Biochemist: The target is a MoaD/ThiS family protein from a Bacteroidota bacterium, possibly one domain of it: MSIQVKLFGPLVDAAGKAEIKIKDIEDTFSLKQEILCQYPAMKDFIFLISVNRKIVKENSTLKSGDEIALLPPFAGG

The starting binder is an antibody Fv, heavy chain H: and light chain L:, each numbered straight along the chain shown: VH: EVKLVESGGGLVKPGGSLKLSCAASGFNVDDYFMSWVRQTADKRLEWVASINPVDITVYSGSVKGRFTISRDIARNILYLQMSSLRSEDTAMYYCARIEALDYYFEYWGQGTLVTVSA VL: DVVVTQTPLSLPVSLGDQASISCRSSQSLLSSNGDYYLEWYLQKPGQSPKLLIYKASNRASGVPDRFSGSGSGTDFTLKISRVEAEDLGVYYCFQSNHIPYTFGGGTKLEIK

Predicted starting complex, target first:
């Protein structure tokens, strides 16, 4: 399953792009680990994971069509 | 239905303290960016403070060190603890929920009035 | 702090007129992902502010298409193509690109 992930704020600079695609991911924990593997510069940032415009803090199952975003702790900072 | 109801406003003397509450329903305050925004008598709006789902907080320069934003997850209430109050803190205080991606004030309460007067 | 300046402070109109409100920021509101974090809010008498436009040009859900937002960098505009009685109130621009977040001073839209 392929997941499209939008990046916001300084995460864009850390990854070098505003949107990334990750394959073979079924939950948010695996998503985070794969992103940090592919984009190690993001290890230096605190970021939140949004699934369908809601911040998730627990491991959450992902499904096709989910809107995924990585957000800084606040806009502007 | 999302609803925000502020309370705890009133008349207080300069140097005093007051704790505002915002009772939320229709969502969990733990899941959203939340803010306090105030409006003075001349109708100017000022952002006061925000808290995110992992308890990181930011404050306007005018209130930093005097106000504390916090929440009670079990009761689903957002708070603003105000201390060292000044006359310029006189305002209608609104609680607001922020949309996570586009970062605008999506829902507002009706406000609670704080008057700081000698 | 980023200063956001609105003009005019008061905008008297007749119903059916076009209205235009300007918002100028002391710093660019362009984010790293290409969006402008500039919003417009309307506060009708006796009510809390309500969102009209986000990210400079996107209408919020339920906002009539007679409202449009435009601009880039530091200069932004809200236009109302044909003012109706329900549009009267105070309009605020707001930037969330820089902490501390700041509002413009407001523009009162009122009948001549």
């Amino acid at each position: 399953m392929s997941i499209q992930v939008k990046l916001f704020g300084p995460l864009v600079d850390a990854a070098g792009k505003a949107e990334i695609k990750i394959k073979d991911i079924e939950d948010t924990f695996s998503l985070k680990q794969e992103i940090l593997c592919q984009y190690p510069a993001m290890k230096d940032f605190i970021f939140l994971i949004s699934v369908n415009r809601k911040i998730v803090k627990e491991n959450s199952t992902l499904k096709s069509g989910d809107e995924i975003a990585l957000l800084p702790p606040f806009a502007g900072g | 239905e999302v609803k925000l109801v502020e309370s705890g406003g009133g008349l207080v003397k300069p140097g005093g303290s007051l704790k505002l509450s915002c009772a939320a329903s229709g969502f969990n305050v733990d899941d959203y960016f939340m803010s306090w925004v105030r409006q003075t008598a001349d109708k100017r709006l000022e952002w006061v403070a925000s808290i995110n789902p992992v308890d990181i907080t930011v404050y306007s320069g005018s209130v930093k060190g005097r106000f504390t934003i916090s929440r009670d997850i079990a009761r689903n209430i957002l708070y603003l603890q105000m201390s060292s109050l000044r006359s310029e803190d006189t305002a209608m205080y609104y609680c607001a929920r922020i949309e996570a991606l586009d970062y605008y004030f999506e829902y507002w309460g009706q406000g609670t009035l704080v008057t700081v007067s000698a | 702090d980023v200063v956001v300046t609105q003009t005019p402070l008061s905008l008297p109109v007749s119903l059916g007129d076009q209205a235009s409100i300007s918002c100028r920021s002391s710093q660019s509101l362009l984010s790293s992902n290409g969006d402008y974090y500039l919003e417009w809010y309307l506060q009708k008498p006796g009510q809390s502010p309500k969102l009209l436009i986000y990210k400079a040009s996107n209408r919020a859900s339920g906002v009539p298409d007679r409202f449009s937002g435009s601009g880039s960098g530091t200069d932004f505009t809200l236009k109302i193509s044909r003012v109706e009685a329900e549009d009267l109130g105070v309009y605020y621009c707001f930037q969330s690109n820089h902490i501390p977040y700041t509002f413009g001073g407001g523009t009162k839209l009122e009948i001549k």

These are in silico predictions, complexes and rankings alike, taken from a model's interface score; nothing here is measured. The first step is H:I56Q, in CDR-H2. What does trading a greasy side chain for a polar one do?

Structural biologist: It ranks level with the parent, so H:I56 stays. Isoleucine lies against the target's P73 and F74, while glutamine keeps only F74. H:Y103 and L:Y37 pick up modelled contacts with the target's G76, and L:S31 reaches G77. Those small additions may offset the lost proline contact, which would fit a level result.

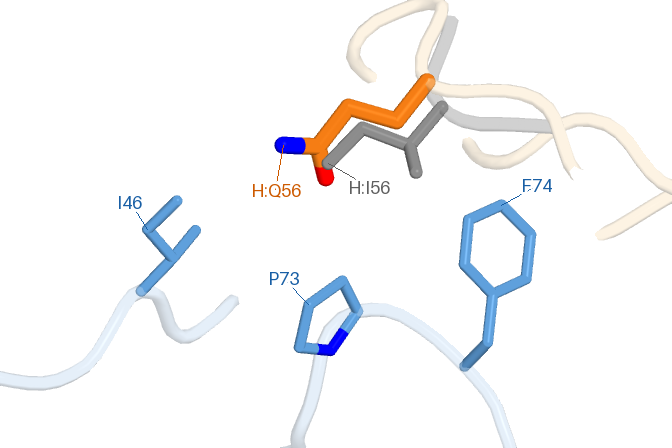
Close-up of H:I56Q with the target's I46, P73 and F74; the old side chain is gray, the new one orange and the target's residues blue. These views use one predicted model apiece and draw its polar contacts as dashes; the text counts only contacts that most of the models share.

Biochemist: Next is H:L101V in CDR-H3, which trims a hydrophobic side chain without changing its character. How does it fare?

Structural biologist: It outperforms the parent in silico, and H:V101 is carried forward. The leucine touches the target's F8, R53, A69 and L71; the valine keeps F8 and R53 only. Nearby, H:P53 gains the target's L48 and H:Y103 gains F74. So the swap wins with fewer contacts of its own. Perhaps a more compact side chain suits this spot, but the contacts don't settle it.

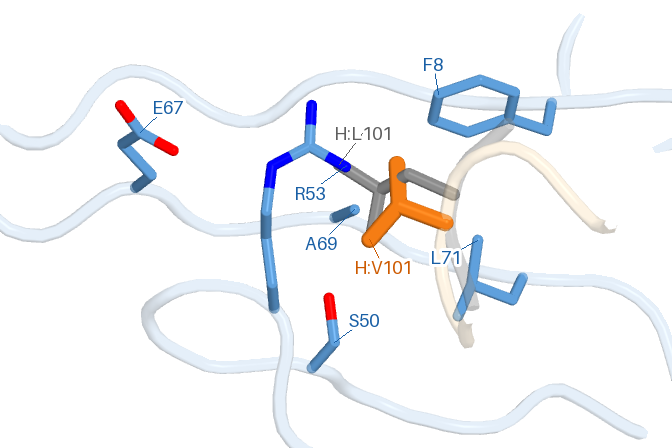
Close-up of H:L101V with the target's F8, S50, R53, E67, A69 and L71.

Biochemist: With H:V101 in the parent, the swap is H:F33L in CDR-H1. Does the ring matter, or will any hydrophobic side chain do?

Structural biologist: There is a predicted loss, and H:F33 stays. Phenylalanine spans the target's L48, P73 and F74, whereas leucine holds only F74. New light-chain contacts with the target's G76 don't make up for it. The likely reason is that leucine is smaller and has no aromatic face to offer this greasy patch.

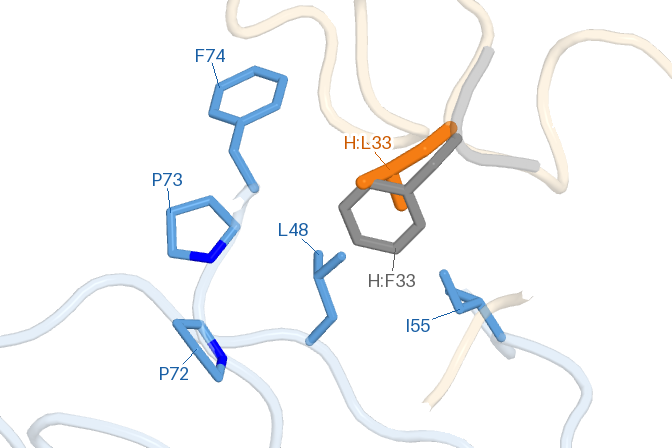
Close-up of H:F33L with the target's L48, I55, P72, P73 and F74.

Biochemist: Now H:D102G, also in CDR-H3. What happens when that acid is removed?

Structural biologist: Predicted binding drops sharply, so the parent keeps H:D102. The aspartate forms a salt bridge with the target's R53; glycine has no side chain and makes no lasting contact. H:V101 also loses its hold on R53. The simplest inference is that a positively charged arginine loses a negative partner and gets nothing in return.

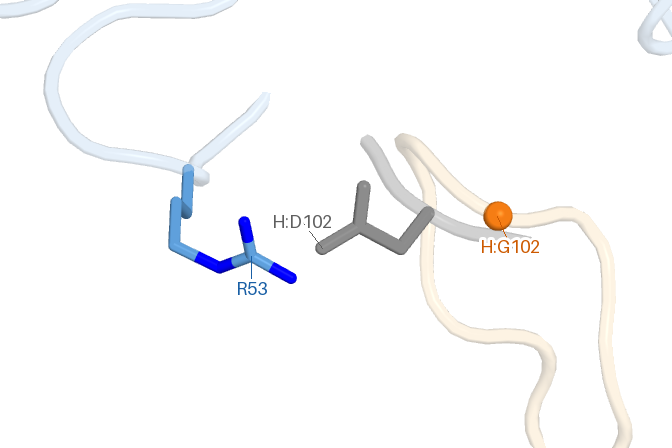
Close-up of H:D102G with the target's R53.

Biochemist: Take H:N52W in CDR-H2. Could a large aromatic side chain do more here than asparagine?

Structural biologist: It underperforms the parent in silico, and H:N52 remains. Tryptophan keeps the hydrogen bond to the backbone of the target's P73 and the contact with F74, and it adds packing on P73. The cost shows up next door: H:P53 loses both the target's I55 and its backbone hydrogen bond to K57, and H:F33 loses F74. Tryptophan's bulk probably disturbs neighbours that were already well placed.

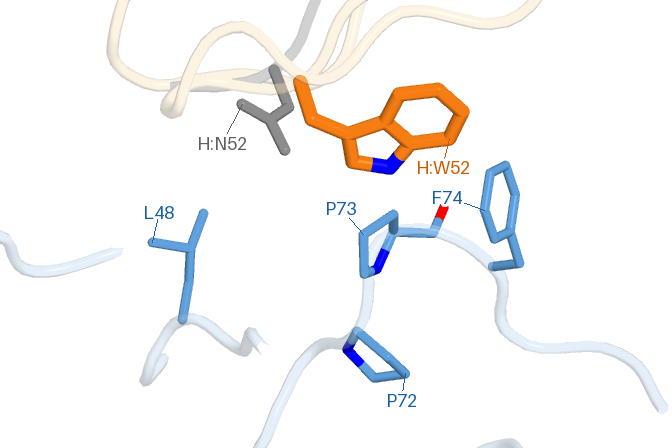
Close-up of H:N52W with the target's L48, P72, P73 and F74.

Biochemist: Back to position 56, this time with H:I56L. Does the shape of the hydrophobic side chain count?

Structural biologist: Not noticeably: the score puts it on a par with the parent, and isoleucine stays. Against H:V101, isoleucine touches the target's I46, P73 and F74, and leucine gives up only I46. The two side chains are equally greasy and the same size, which may be why the prediction hardly moves.

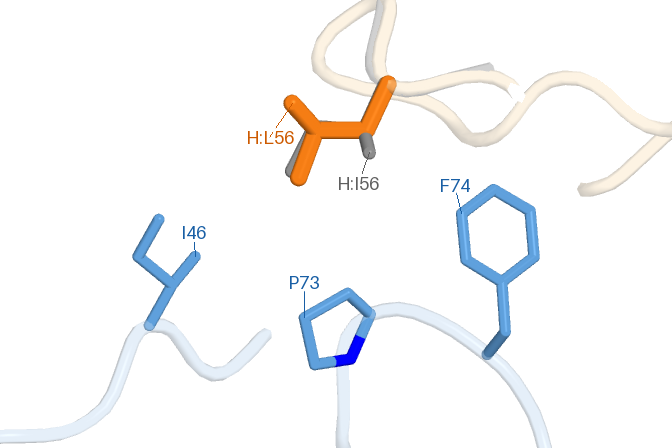
Close-up of H:I56L with the target's I46, P73 and F74.

Biochemist: The following step is H:P53T, in the same loop. What does proline contribute there?

Structural biologist: The swap is inferior by the score, so H:P53 is kept. Proline packs against the target's L48 and I55, and its backbone hydrogen-bonds to K57. Threonine retains I55 alone. A more polar side chain is probably a poorer match for the leucine and isoleucine, and the lost backbone bond may add to the deficit.

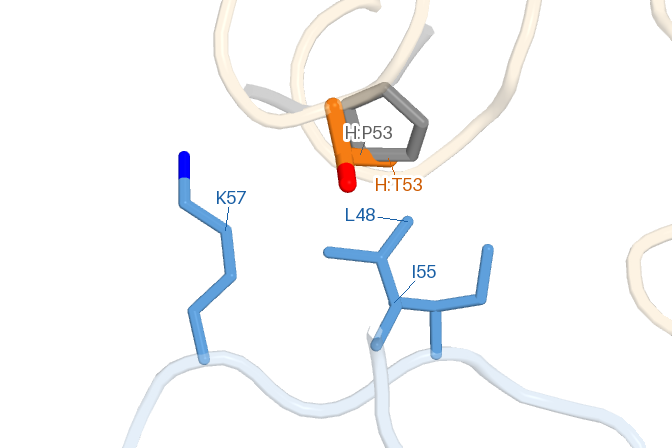
Close-up of H:P53T with the target's L48, I55 and K57.

Biochemist: H:A100E puts a long acid in CDR-H3, on a target with several basic residues. Does it find a use?

Structural biologist: It makes contacts, yet it is predicted to diminish binding greatly, and H:A100 stays. Alanine rests on the target's I55. Glutamate keeps that, adds L71 and hydrogen-bonds to the backbone of K54, while H:P53 loses L48. The contact count alone would suggest otherwise. A plausible reading is that a large, charged side chain is a poor fit between the greasy I55 and L71.

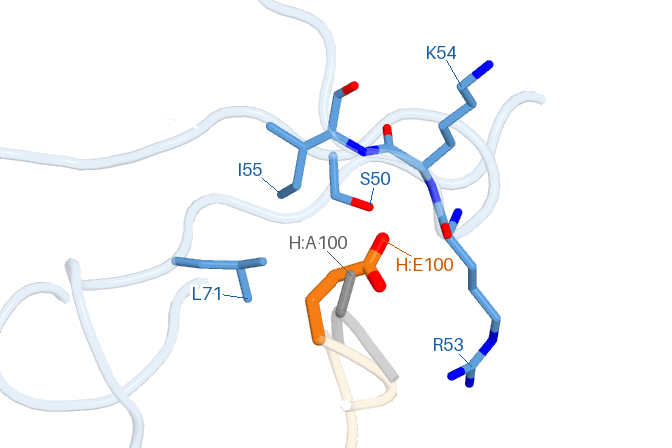
Close-up of H:A100E with the target's S50, R53, K54, I55 and L71.

Biochemist: H:I56Q returns, now alongside H:V101 instead of H:L101. Does the new background change the answer?

Structural biologist: It does: this time the swap is superior by the score, and H:Q56 joins the parent. Yet the contacts thin out. Isoleucine's hold on the target's I46 and P73 goes, F74 remains, and L:N33 lets go of F8. Nothing in that list explains the predicted gain. What can be said is that glutamine is tolerated here, and that its benefit appears only with H:V101 in place.

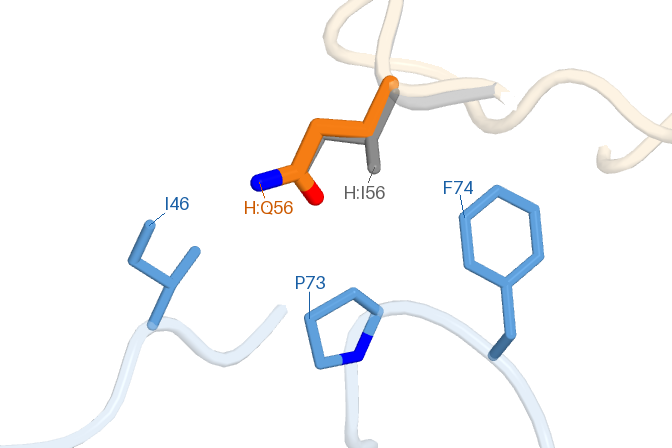
Close-up of H:I56Q with the target's I46, P73 and F74.

Biochemist: H:F33L gets a second look too, with both H:V101 and H:Q56 present. Is leucine any more welcome?

Structural biologist: No, the score again falls below the parent's, and phenylalanine stays. As before, the target's L48 and P73 are lost and only F74 is kept. L:Y101 also loses its hydrogen bond to the backbone of A75, despite new light-chain contacts with F8, G76 and G77. Two backgrounds now agree, which supports the idea that the larger aromatic side chain matters here.

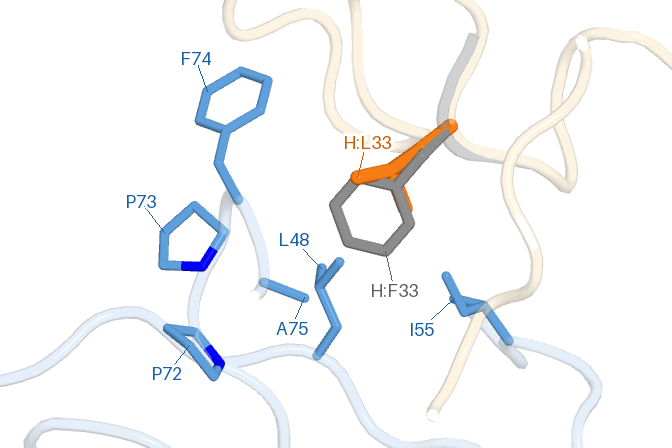
Close-up of H:F33L with the target's L48, I55, P72, P73, F74 and A75.

Biochemist: H:A100G goes the other way from glutamate, making the residue smaller. Where does that land?

Structural biologist: Below the parent, as a plain predicted loss, so alanine holds its place. Its packing on the target's I55 disappears, and glycine manages only a glancing touch on L71. H:F33 picks up I55, but H:Y103 loses F74. Glycine simply lacks the methyl group that met the isoleucine. Taken with the glutamate result, alanine's small, nonpolar side chain looks about right.

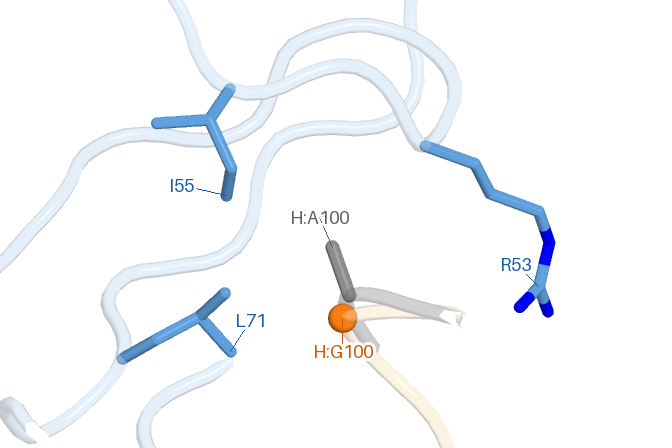
Close-up of H:A100G with the target's R53, I55 and L71.

Biochemist: What about H:T57S, a trim of one methyl group in CDR-H2?

Structural biologist: The prediction is essentially unchanged, and threonine stays. Both side chains only graze the target's F74, and no other contact shifts. A position this marginal has little to lose from such a small change.

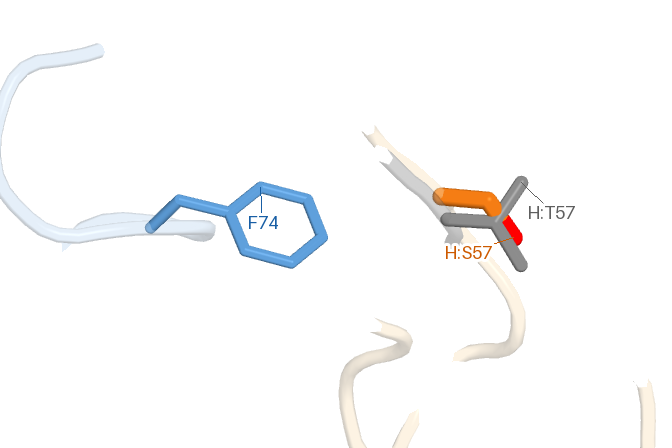
Close-up of H:T57S with the target's F74.

Biochemist: Over to the light chain: L:S96Y, in CDR-L3. Does a tyrosine find something to hold?

Structural biologist: It finds a contact, but the outcome is a tie with the parent, so L:S96 remains. Serine only brushes the target's A75 and G76; tyrosine packs properly on A75. Meanwhile H:F33 gains I55, H:Y103 loses F74, and L:S32 loses its hydrogen bond to D13. Gains and losses may roughly cancel.

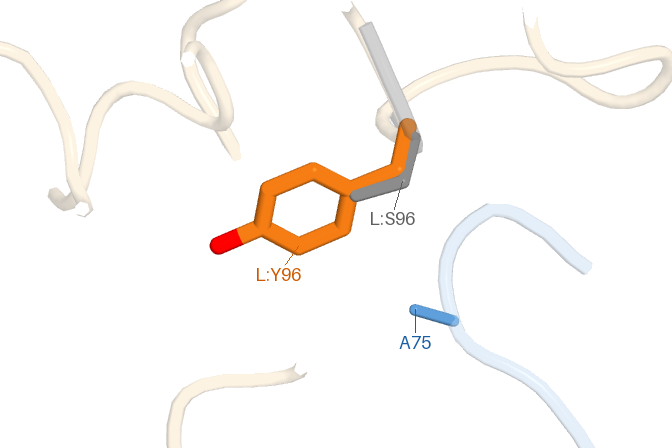
Close-up of L:S96Y with the target's A75.

Biochemist: L:N33D, in CDR-L1, changes a neutral side chain into an acid of nearly the same size. What follows?

Structural biologist: A predicted gain, and L:D33 is carried forward. Asparagine merely skims the target's L7, F8, V12 and A18. Aspartate settles on F8 and G9 and hydrogen-bonds to the backbone of G9. L:S32 gives up V12, while H:F33 gains I55 and L:Y37 gains A75. The new hydrogen bond is the likeliest contributor, though these neighbouring shifts could also help.

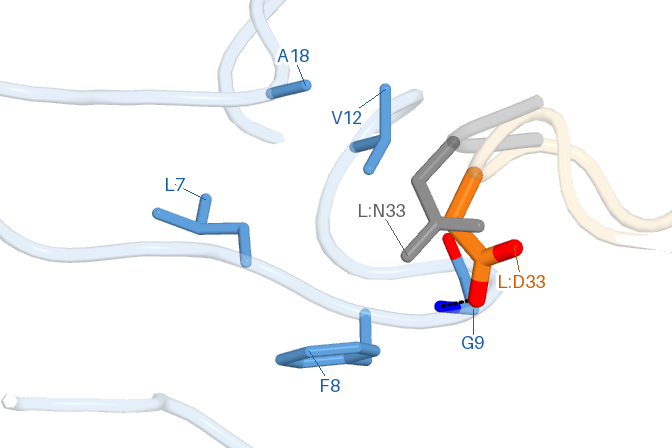
Close-up of L:N33D with the target's L7, F8, G9, V12 and A18.

Biochemist: The same position is then changed again, with L:D33Y. Could a big aromatic side chain use F8 and V12 better?

Structural biologist: By the score it is far inferior, and L:D33 stays. Tyrosine packs on the target's G9 and V12, but loses F8 and the hydrogen bond to G9. Elsewhere, H:S50 loses F74, L:S32 loses D13 and L:I99 loses G76, against a few new backbone hydrogen bonds. The side chain is probably too bulky for a spot where a compact acid fits.

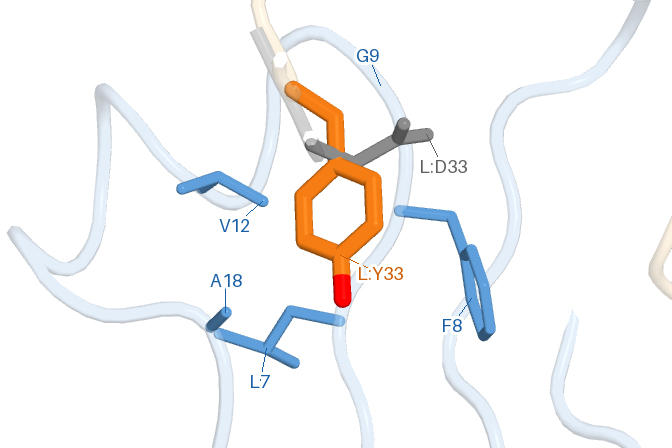
Close-up of L:D33Y with the target's L7, F8, G9, V12 and A18.

Biochemist: H:I51R introduces a positive charge in CDR-H2. Does the target notice?

Structural biologist: Hardly: the swap neither boosts nor diminishes predicted binding, and isoleucine stays. Either residue just grazes the target's F74. H:D31 gains a salt bridge with K57, without visible benefit in the score. The side chain seems too peripheral to the contact for its charge to matter much.

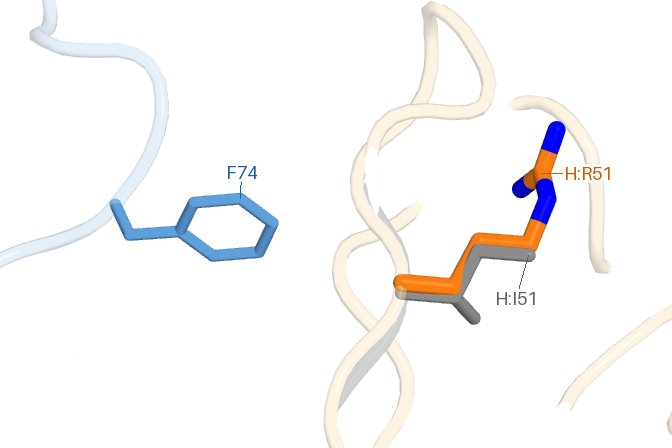
Close-up of H:I51R with the target's F74.

Biochemist: H:V101K also brings in a positive charge, but in CDR-H3. How does it compare with the parent?

Structural biologist: It is predicted to weaken binding severely, so valine stays. Lysine still packs on the target's F8 and R53 and forms a salt bridge with E67. However, it also sets its positive charge close to that of R53. That repulsion, along with placing a charge beside F8, probably outweighs the new salt bridge.

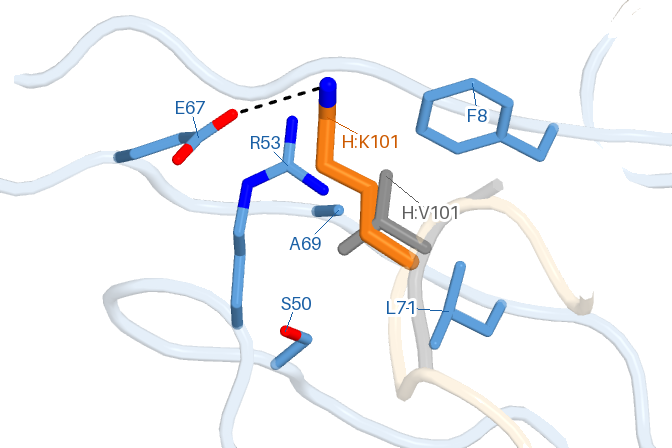
Close-up of H:V101K with the target's F8, S50, R53, E67, A69 and L71.

Biochemist: And L:Y101G, in CDR-L3, which strips a tyrosine down to nothing?

Structural biologist: A large predicted loss, and L:Y101 is retained. The tyrosine packs on the target's A75 and its side chain hydrogen-bonds to that residue's backbone. Glycine can do neither, though its own backbone now pairs with G76. L:D33 also loses G9 and L:Y37 loses A75. Removing the aromatic, hydrogen-bonding side chain most likely accounts for much of the drop.

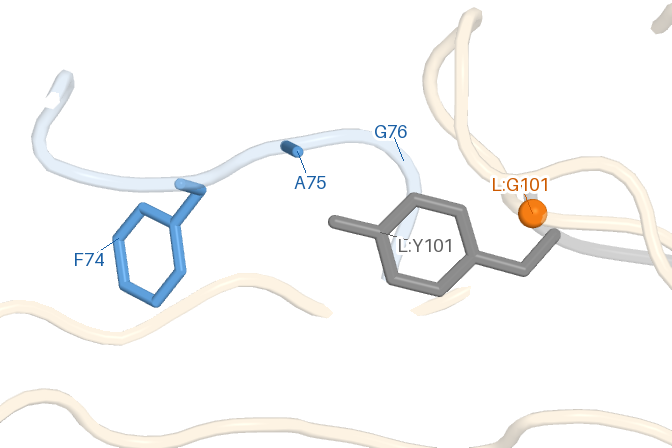
Close-up of L:Y101G with the target's F74, A75 and G76.

Biochemist: Which design stands as the overall best?

Structural biologist: The parent carrying H:L101V, H:I56Q and L:N33D, which is predicted to far outperform the starting antibody: VH: EVKLVESGGGLVKPGGSLKLSCAASGFNVDDYFMSWVRQTADKRLEWVASINPVDQTVYSGSVKGRFTISRDIARNILYLQMSSLRSEDTAMYYCARIEAVDYYFEYWGQGTLVTVSA VL: DVVVTQTPLSLPVSLGDQASISCRSSQSLLSSDGDYYLEWYLQKPGQSPKLLIYKASNRASGVPDRFSGSGSGTDFTLKISRVEAEDLGVYYCFQSNHIPYTFGGGTKLEIK

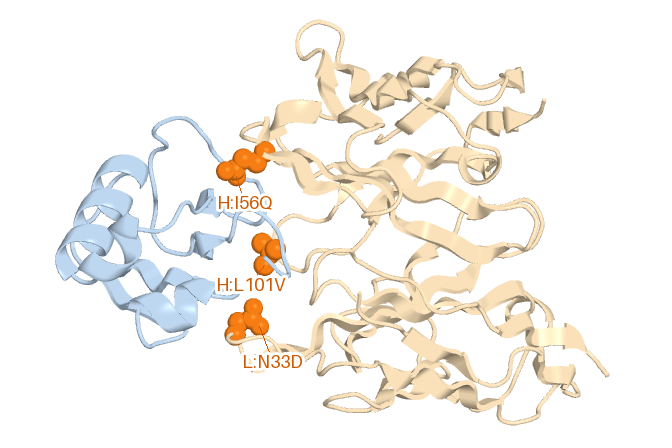
The whole final complex, target pale blue and binder pale orange, with the side chains that differ from the start as orange spheres.

Biochemist: So what does this target want from a binder?

Structural biologist: The predictions favor an aromatic side chain at H:33 for the greasy patch of L48, P73 and F74, and a tyrosine at L:101 for A75. They favor an acid at H:102 to pair with R53. H:E99 and H:D30 make similar salt bridges with R53 and K57, but neither was varied. H:100 wants alanine, since both glycine and glutamate score worse. H:101 prefers compact, nonpolar valine, and lysine near R53 is best avoided. In CDR-H2, proline at H:53 and asparagine at H:52 beat the one alternative tried at each. At L:33, a small acid that can reach G9 is favored over asparagine and, by far, over tyrosine. H:56 is forgiving, with glutamine helping only beside H:V101, for reasons the contacts leave open. H:51, H:57 and L:96 barely respond to the swaps tried. Above all, extra contacts don't guarantee a better score: added bulk or charge can cost more than it brings.